Designing a minibinder against a Collinsella acetyltransferase

The target is a GNAT family acetyltransferase from Collinsella.

Target sequence: MELISKRLILRPWLDSDAPALYNLARNPKVGPAAGWPAHESVEQSLDILCNILRGPEQYAITLRDTGELIGAIGLKTREDCPYLPSDNDYSVGYWIGEEHWGHGYAPEALERLIEHARVDLKAHTIWADHFICNEKSHRVMEKCGLLPVRTDISDAVGPDGSRETLIMRHDLR

Starting binder sequence: MRRKRYYVLFAQKDGKMKLVPVDVTEDELREEIRRVIRERGLRVKEVWVGRNGFFRRLRIELPR

Folding the sequences together gives this model.
Amino acid sequence: MELISKRLILRPWLDSDAPALYNLARNPKVGPAAGWPAHESVEQSLDILCNILRGPEQYAITLRDTGELIGAIGLKTREDCPYLPSDNDYSVGYWIGEEHWGHGYAPEALERLIEHARVDLKAHTIWADHFICNEKSHRVMEKCGLLPVRTDISDAVGPDGSRETLIMRHDLR
Amino acid sequence: MRRKRYYVLFAQKDGKMKLVPVDVTEDELREEIRRVIRERGLRVKEVWVGRNGFFRRLRIELPR
């Protein structure tokens, strides 16, 4: 299923995405800020793509005009996100490659995915979290209507050395 | 508790990463990871667990 916005197409991952994925995900400024390790080779990127990234409600973010891969966005269910209070709640995670920061692509992708969740999945609430120090993610989530709920402690350490995260939500009912 | 397919990414001390599938419940995950490390002789710095589009770093006591 493709989800289309003004400048973006959110689409299922393809094996042929692996070289472009590697070029974006090898950058240590990207993954660790979002809680995942930088990729080390195209072969590793393909392995991760095929076995982890591909799945229900998991999308490659591409530029509508060029088809260029710029990031990833997807939904987690309660099965993979224990803090979700019901099966009608979803958590969202996303990242944009560093070369594509500063163009409003993250809030555009997030807004489109929230619309999909509301209309097509009949979601009650969308949740997201970010490391406390991650002001960019905070602003993106606020722009898309998410409001703070509480802090939590992550298994991962953020770029500032803290494990503290902020959990946010947007009621869609 | 449901058994799930997890993909465990072992960041090794030599800088190489190894991706290993495991089929366990959430409660069994840490012990299974330790078992894999011991059985395969991995020299691990960090452990990441991936599933359905997302990774998380796992806090875990690692064997020497």

Every structure and every effect on binding described here is predicted by computation, not measured.

1. What happens when the binder takes R51G, F54I and R59E together? The design ranks far worse than the start, which remains the parent sequence. No reliable complex is predicted, so only the old contacts offer clues. Glycine cannot make R51's salt bridges to target E79 and D80, and isoleucine lacks the ring that F54 lays against target G74, K76 and G93. Either loss might outweigh removing a positive charge near target R163.

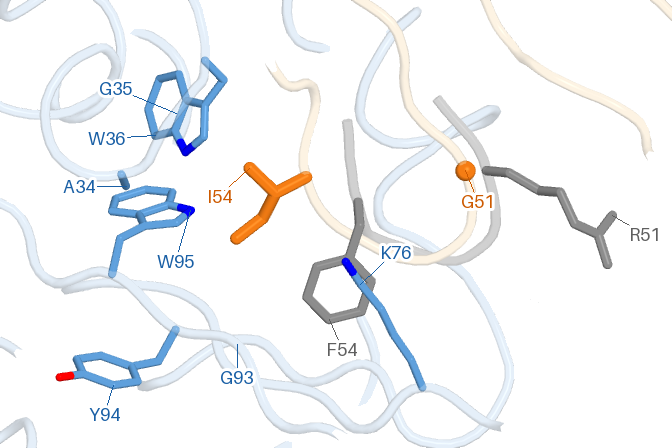
Binder replacements F54I and R51G are shown with target W36, K76 and G93, with old side chains gray, new ones orange and target residues blue. The close-ups each come from a single predicted structure, whose polar contacts are dashed; only those that persist from model to model count as bonds in the text.

2. How does the binder fare with M17Q in strand 2 and W48Y in strand 3? It ranks better and becomes the parent sequence. Q17 keeps methionine's contact with target E40, and its amide adds a hydrogen bond to target Q44. Y48 rests against target W36 and P37 but leaves G35, which now forms a backbone hydrogen bond with binder R57. Either replacement could account for the gain.

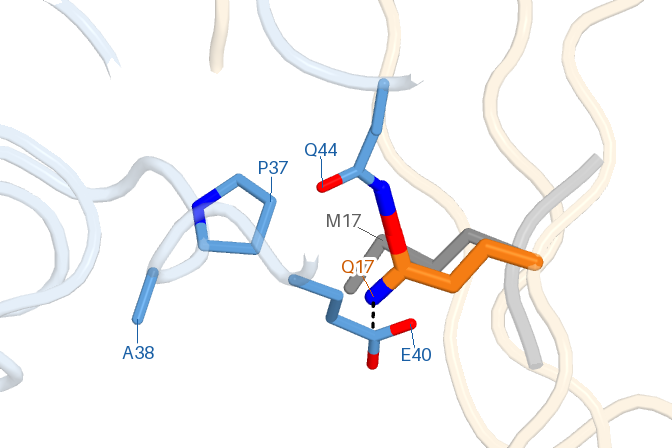
Binder replacement M17Q is shown beside target P37, A38, E40 and Q44.

3. What if Q17M is combined with R51T and R59E? This design scores far below the parent sequence. M17 loses the hydrogen bond to target Q44, and T51 touches target D80 without the charge to pair with it or E79. E59 might seem a natural partner for target R163, yet it loses that contact and the backbone bond to target D155.

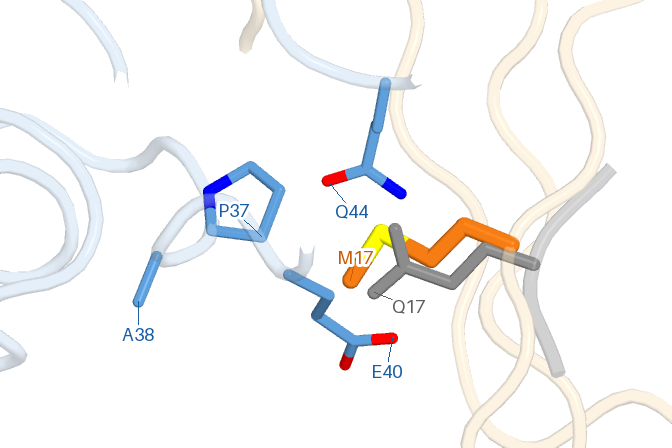
Binder replacement Q17M appears with target P37, E40 and Q44.

4. Do R51V and R57E help or hurt? They are predicted to impair binding. Valine keeps contact with target D80 but gives up the salt bridges to E79 and D80. In strand 4, E57 still bonds to the backbone of target V157, but loses the bond to G35 and sits against the acidic D155. Both replacements plausibly make the binder a poorer match for the target's negative charges.

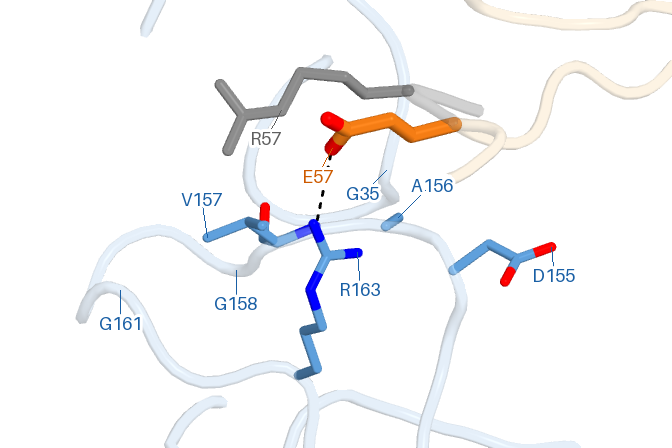
Binder replacement R57E is drawn among target G35, D155, A156 and V157.

5. What does R56P do in strand 4? It ranks far worse. Proline preserves contact with target A156 but loses arginine's hydrogen bond to the backbone of target A34. With its constrained ring and no backbone NH, proline may also distort the strand, outweighing any relief from removing a positive charge near target K76.

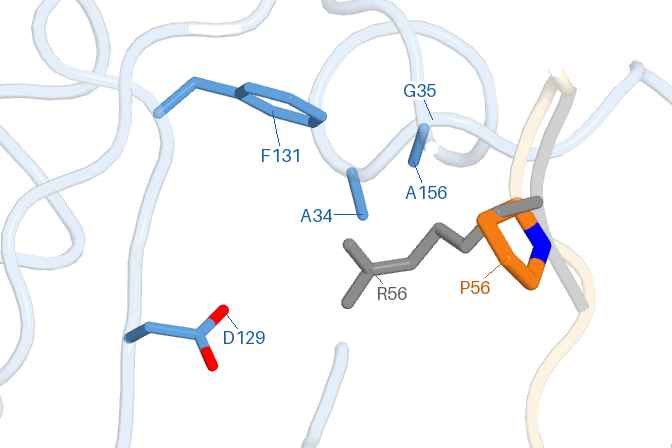
Binder replacement R56P is shown with target A34, G35 and A156.

6. Where do N52W and R57Y leave the design? It scores far below the parent sequence, and its placement on the target is uncertain. The small loop residue N52 has hydrogen bonds to target D80 and, through its backbone, Q58, while R57 makes backbone bonds to target G35 and V157. An aromatic ring could disturb either arrangement, but the effects cannot be separated.

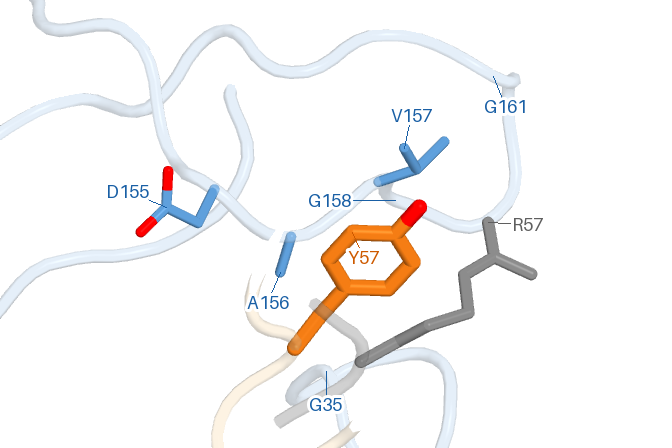
Binder replacement R57Y appears near target G35, D155 and V157.

7. What follows from L9H with G53S? The pair is predicted to impair binding greatly, leaving no dependable model of the complex. In the parent sequence, L9 makes a nonpolar contact with target P37, and the backbone of G53 bonds to that of target I52. Histidine may be too polar for the first site, or the loop may need glycine's small size and flexibility.

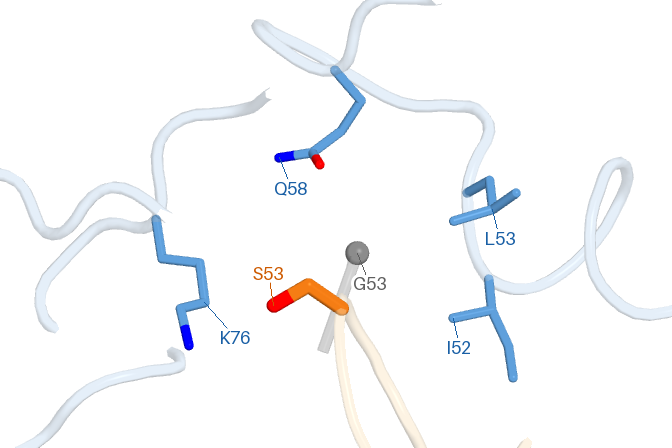
Binder replacement G53S is drawn with target I52, L53, Q58 and K76.

8. How do Q17R and G53M compare with the parent sequence? They rank far worse, with no trustworthy position on the target. At stake are Q17's hydrogen bond to target Q44 and G53's backbone bond to target I52. Serine and methionine both accompany large drops, which suggests that this loop needs glycine, although neither is tested alone.

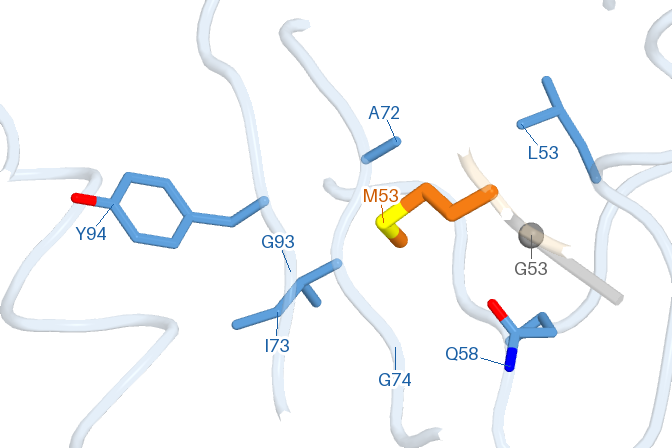
Binder replacement G53M is shown among target L53, Q58, G74 and G93.

9. What comes of pairing Q17N with F55M? The design scores far below the parent sequence. Asparagine, a carbon shorter than glutamine, hardly reaches target E40 and loses the bond to Q44. M55 retains phenylalanine's contacts with target W36, P37 and I48, but not I52. Elsewhere, binder K4 loses its hydrogen bond to target E79, L19 its contact with target D47, and R30 its salt bridge to target D155.

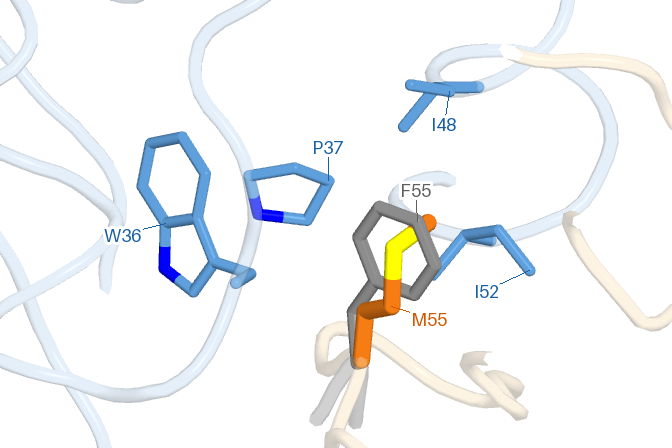
Binder replacement F55M appears with target W36, P37, I48 and I52.

10. How does the binder respond to L19Y and G50I? It ranks far worse, and the new contacts cannot be read reliably. In the parent sequence, L19 lies against target D47, and G50 in strand 3 only grazes target I52. Both replacements add bulk, so crowding at the interface or within the binder is a possible cause.

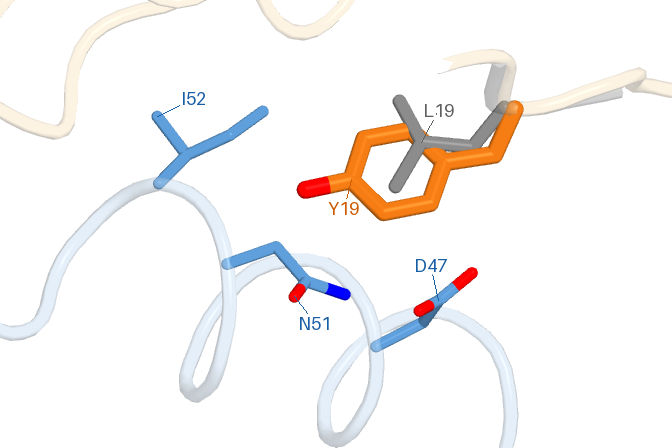
Binder replacement L19Y is overlaid on the earlier design's pose, beside target D47, N51 and I52.

11. What is the effect of Y48F together with L58Y? The design scores below the parent sequence. F48 still meets target W36 and P37. The loop residue L58 only brushes target D155 and V157, and Y58 brushes D155 alone. Binder R30 also loses its salt bridge to target D155, and binder R57 its backbone bond to target V157.

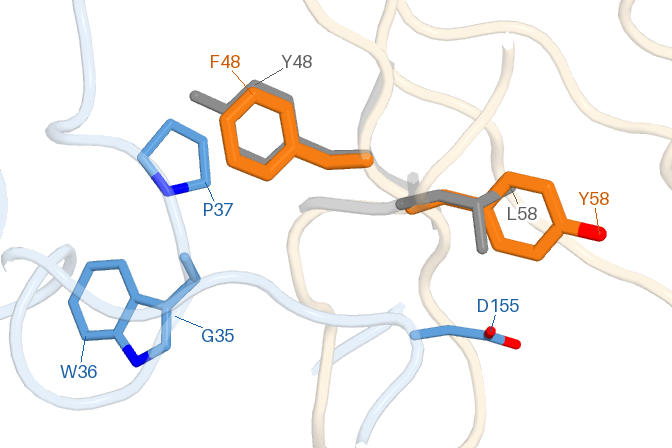
Binder replacements Y48F and L58Y are shown with target G35, W36, P37 and D155.

12. And Y48F by itself? It also ranks worse, so tyrosine stays. Both rings contact target W36 and P37, and they differ only by tyrosine's hydroxyl. That group appears to matter, though the contacts do not show why.

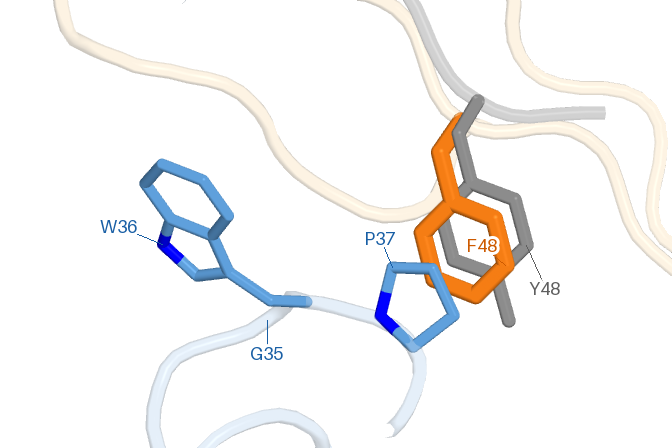
Binder replacement Y48F is drawn beside target G35, W36 and P37.

13. What does F55M do alone? It is predicted to improve binding, and this design becomes the parent sequence. Where phenylalanine touches target W36, P37, I48 and I52, methionine rests only on W36, so the contacts do not explain the gain. Its flexible chain may let strand 4 settle more comfortably. Design 9 differs from this one only by Q17N, which implicates asparagine in that drop and shows how one replacement can mask another.

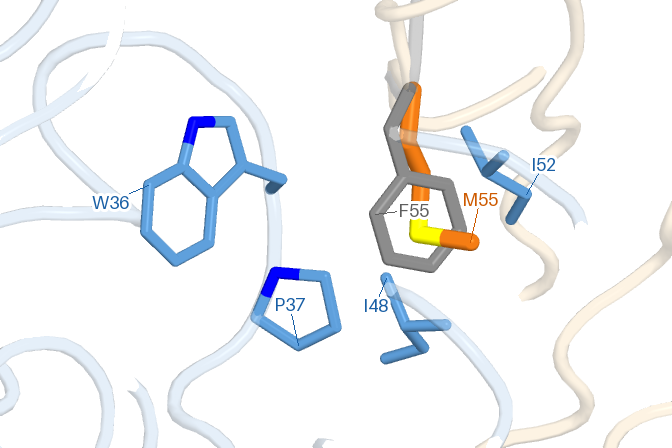
Binder replacement F55M is shown near target W36, P37, I48 and I52.

14. With M55 in place, how does Q17M fare? It ranks about the same, and the parent sequence keeps glutamine. Here Q17 has hydrogen bonds to target A38, E40 and Q44, whereas M17 simply lies against target P37 and E40. Packing seems able to stand in for hydrogen bonding, perhaps because both side chains reach E40 better than asparagine does.

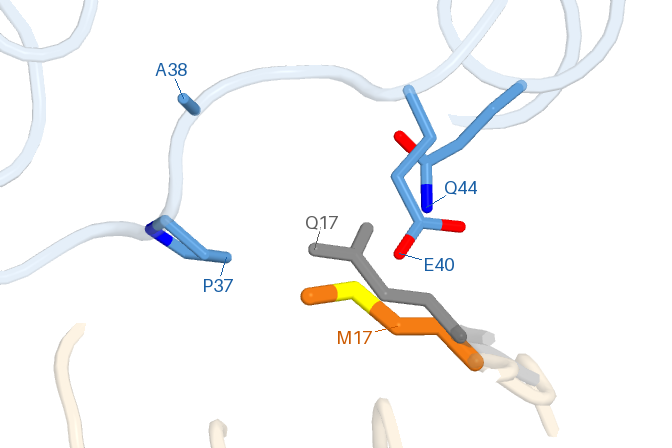
Binder replacement Q17M is drawn with target P37, A38, E40 and Q44.

15. What if Y7H and R59A accompany Q17M? The design scores above the parent sequence and takes its place. In strand 1, H7 keeps tyrosine's contacts with target N51 and I52 and bonds to the backbone of N51. M17 again lies against target P37 and E40. A59 preserves the backbone bond to target D155 while removing a positive charge beside target R163, and D155 switches its salt bridge from binder R30 to binder R56. Since Q17M alone is neutral, the gain probably involves Y7H, R59A or both.

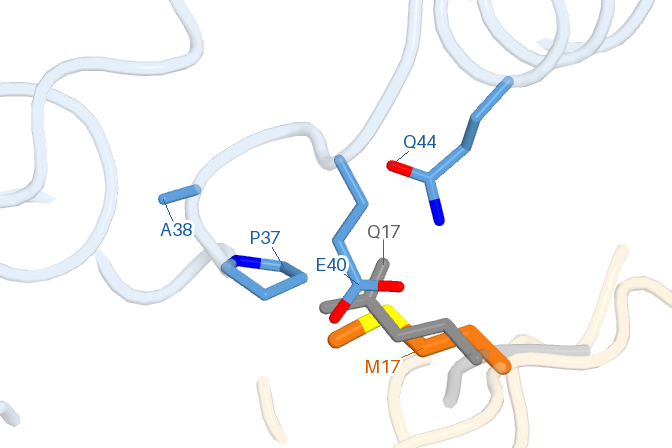
Binder replacement Q17M appears beside target P37, A38, E40 and Q44.

16. What does L58V do in the loop after strand 4? It ranks far worse, yields no reliable complex and is not kept. Leucine makes only glancing contact with target D155 and V157, which does not explain so large a drop. Valine branches closer to the backbone and might disturb the bonds that neighboring R57 and A59 make to the target.

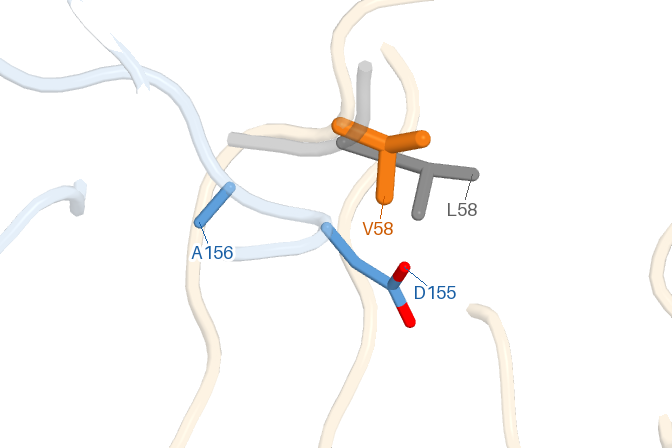
Binder replacement L58V is shown with target D155 and A156.

The best design overall is design 15, which carries Y7H, W48Y, F55M and R59A. It ranks far better than the start, and its interface is predicted with confidence.

Final binder sequence: MRRKRYHVLFAQKDGKMKLVPVDVTEDELREEIRRVIRERGLRVKEVYVGRNGFMRRLAIELPR

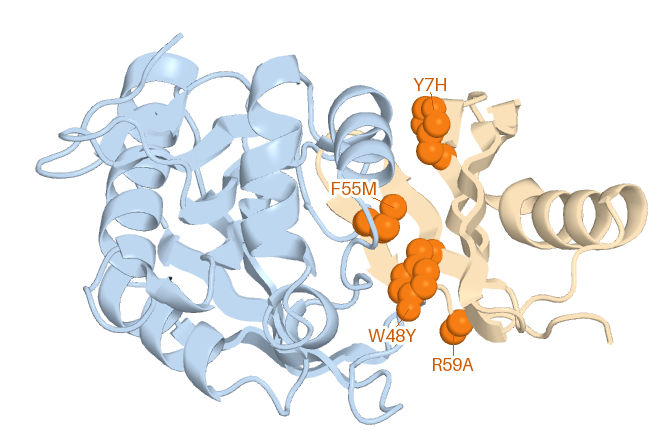
The whole final complex shows the target in pale blue and the binder in pale orange, with side chains that differ from the start as orange spheres.

The predictions favor a binder that meets the target's acidic residues with positive charge: R2 and R51 at target E79, R51 also at D80, and R56 at target D155. They favor keeping the loop of polar N52 and tiny G53, followed by the ring of F54 against target G74, L75, K76 and G93, although the evidence for positions 51 to 54 comes from combined replacements.

Around target W36 and P37, the preferred binder residues are tyrosine at 48 and methionine at 55, each ahead of phenylalanine, with nonpolar L9 alongside. Binder position 17 accepts glutamine or methionine against target E40. H7 at target N51 and a small, neutral A59 beside target R163 are favored together, and the backbones of R57 and A59 tie the binder to target G35, V157 and D155.

The predictions argue against asparagine at binder position 17, proline at 56 and valine at 58. Less directly, they discourage removing the arginines at 51 and 57, placing glutamate at 59, or adding bulk at 19, 50, 52 or 53.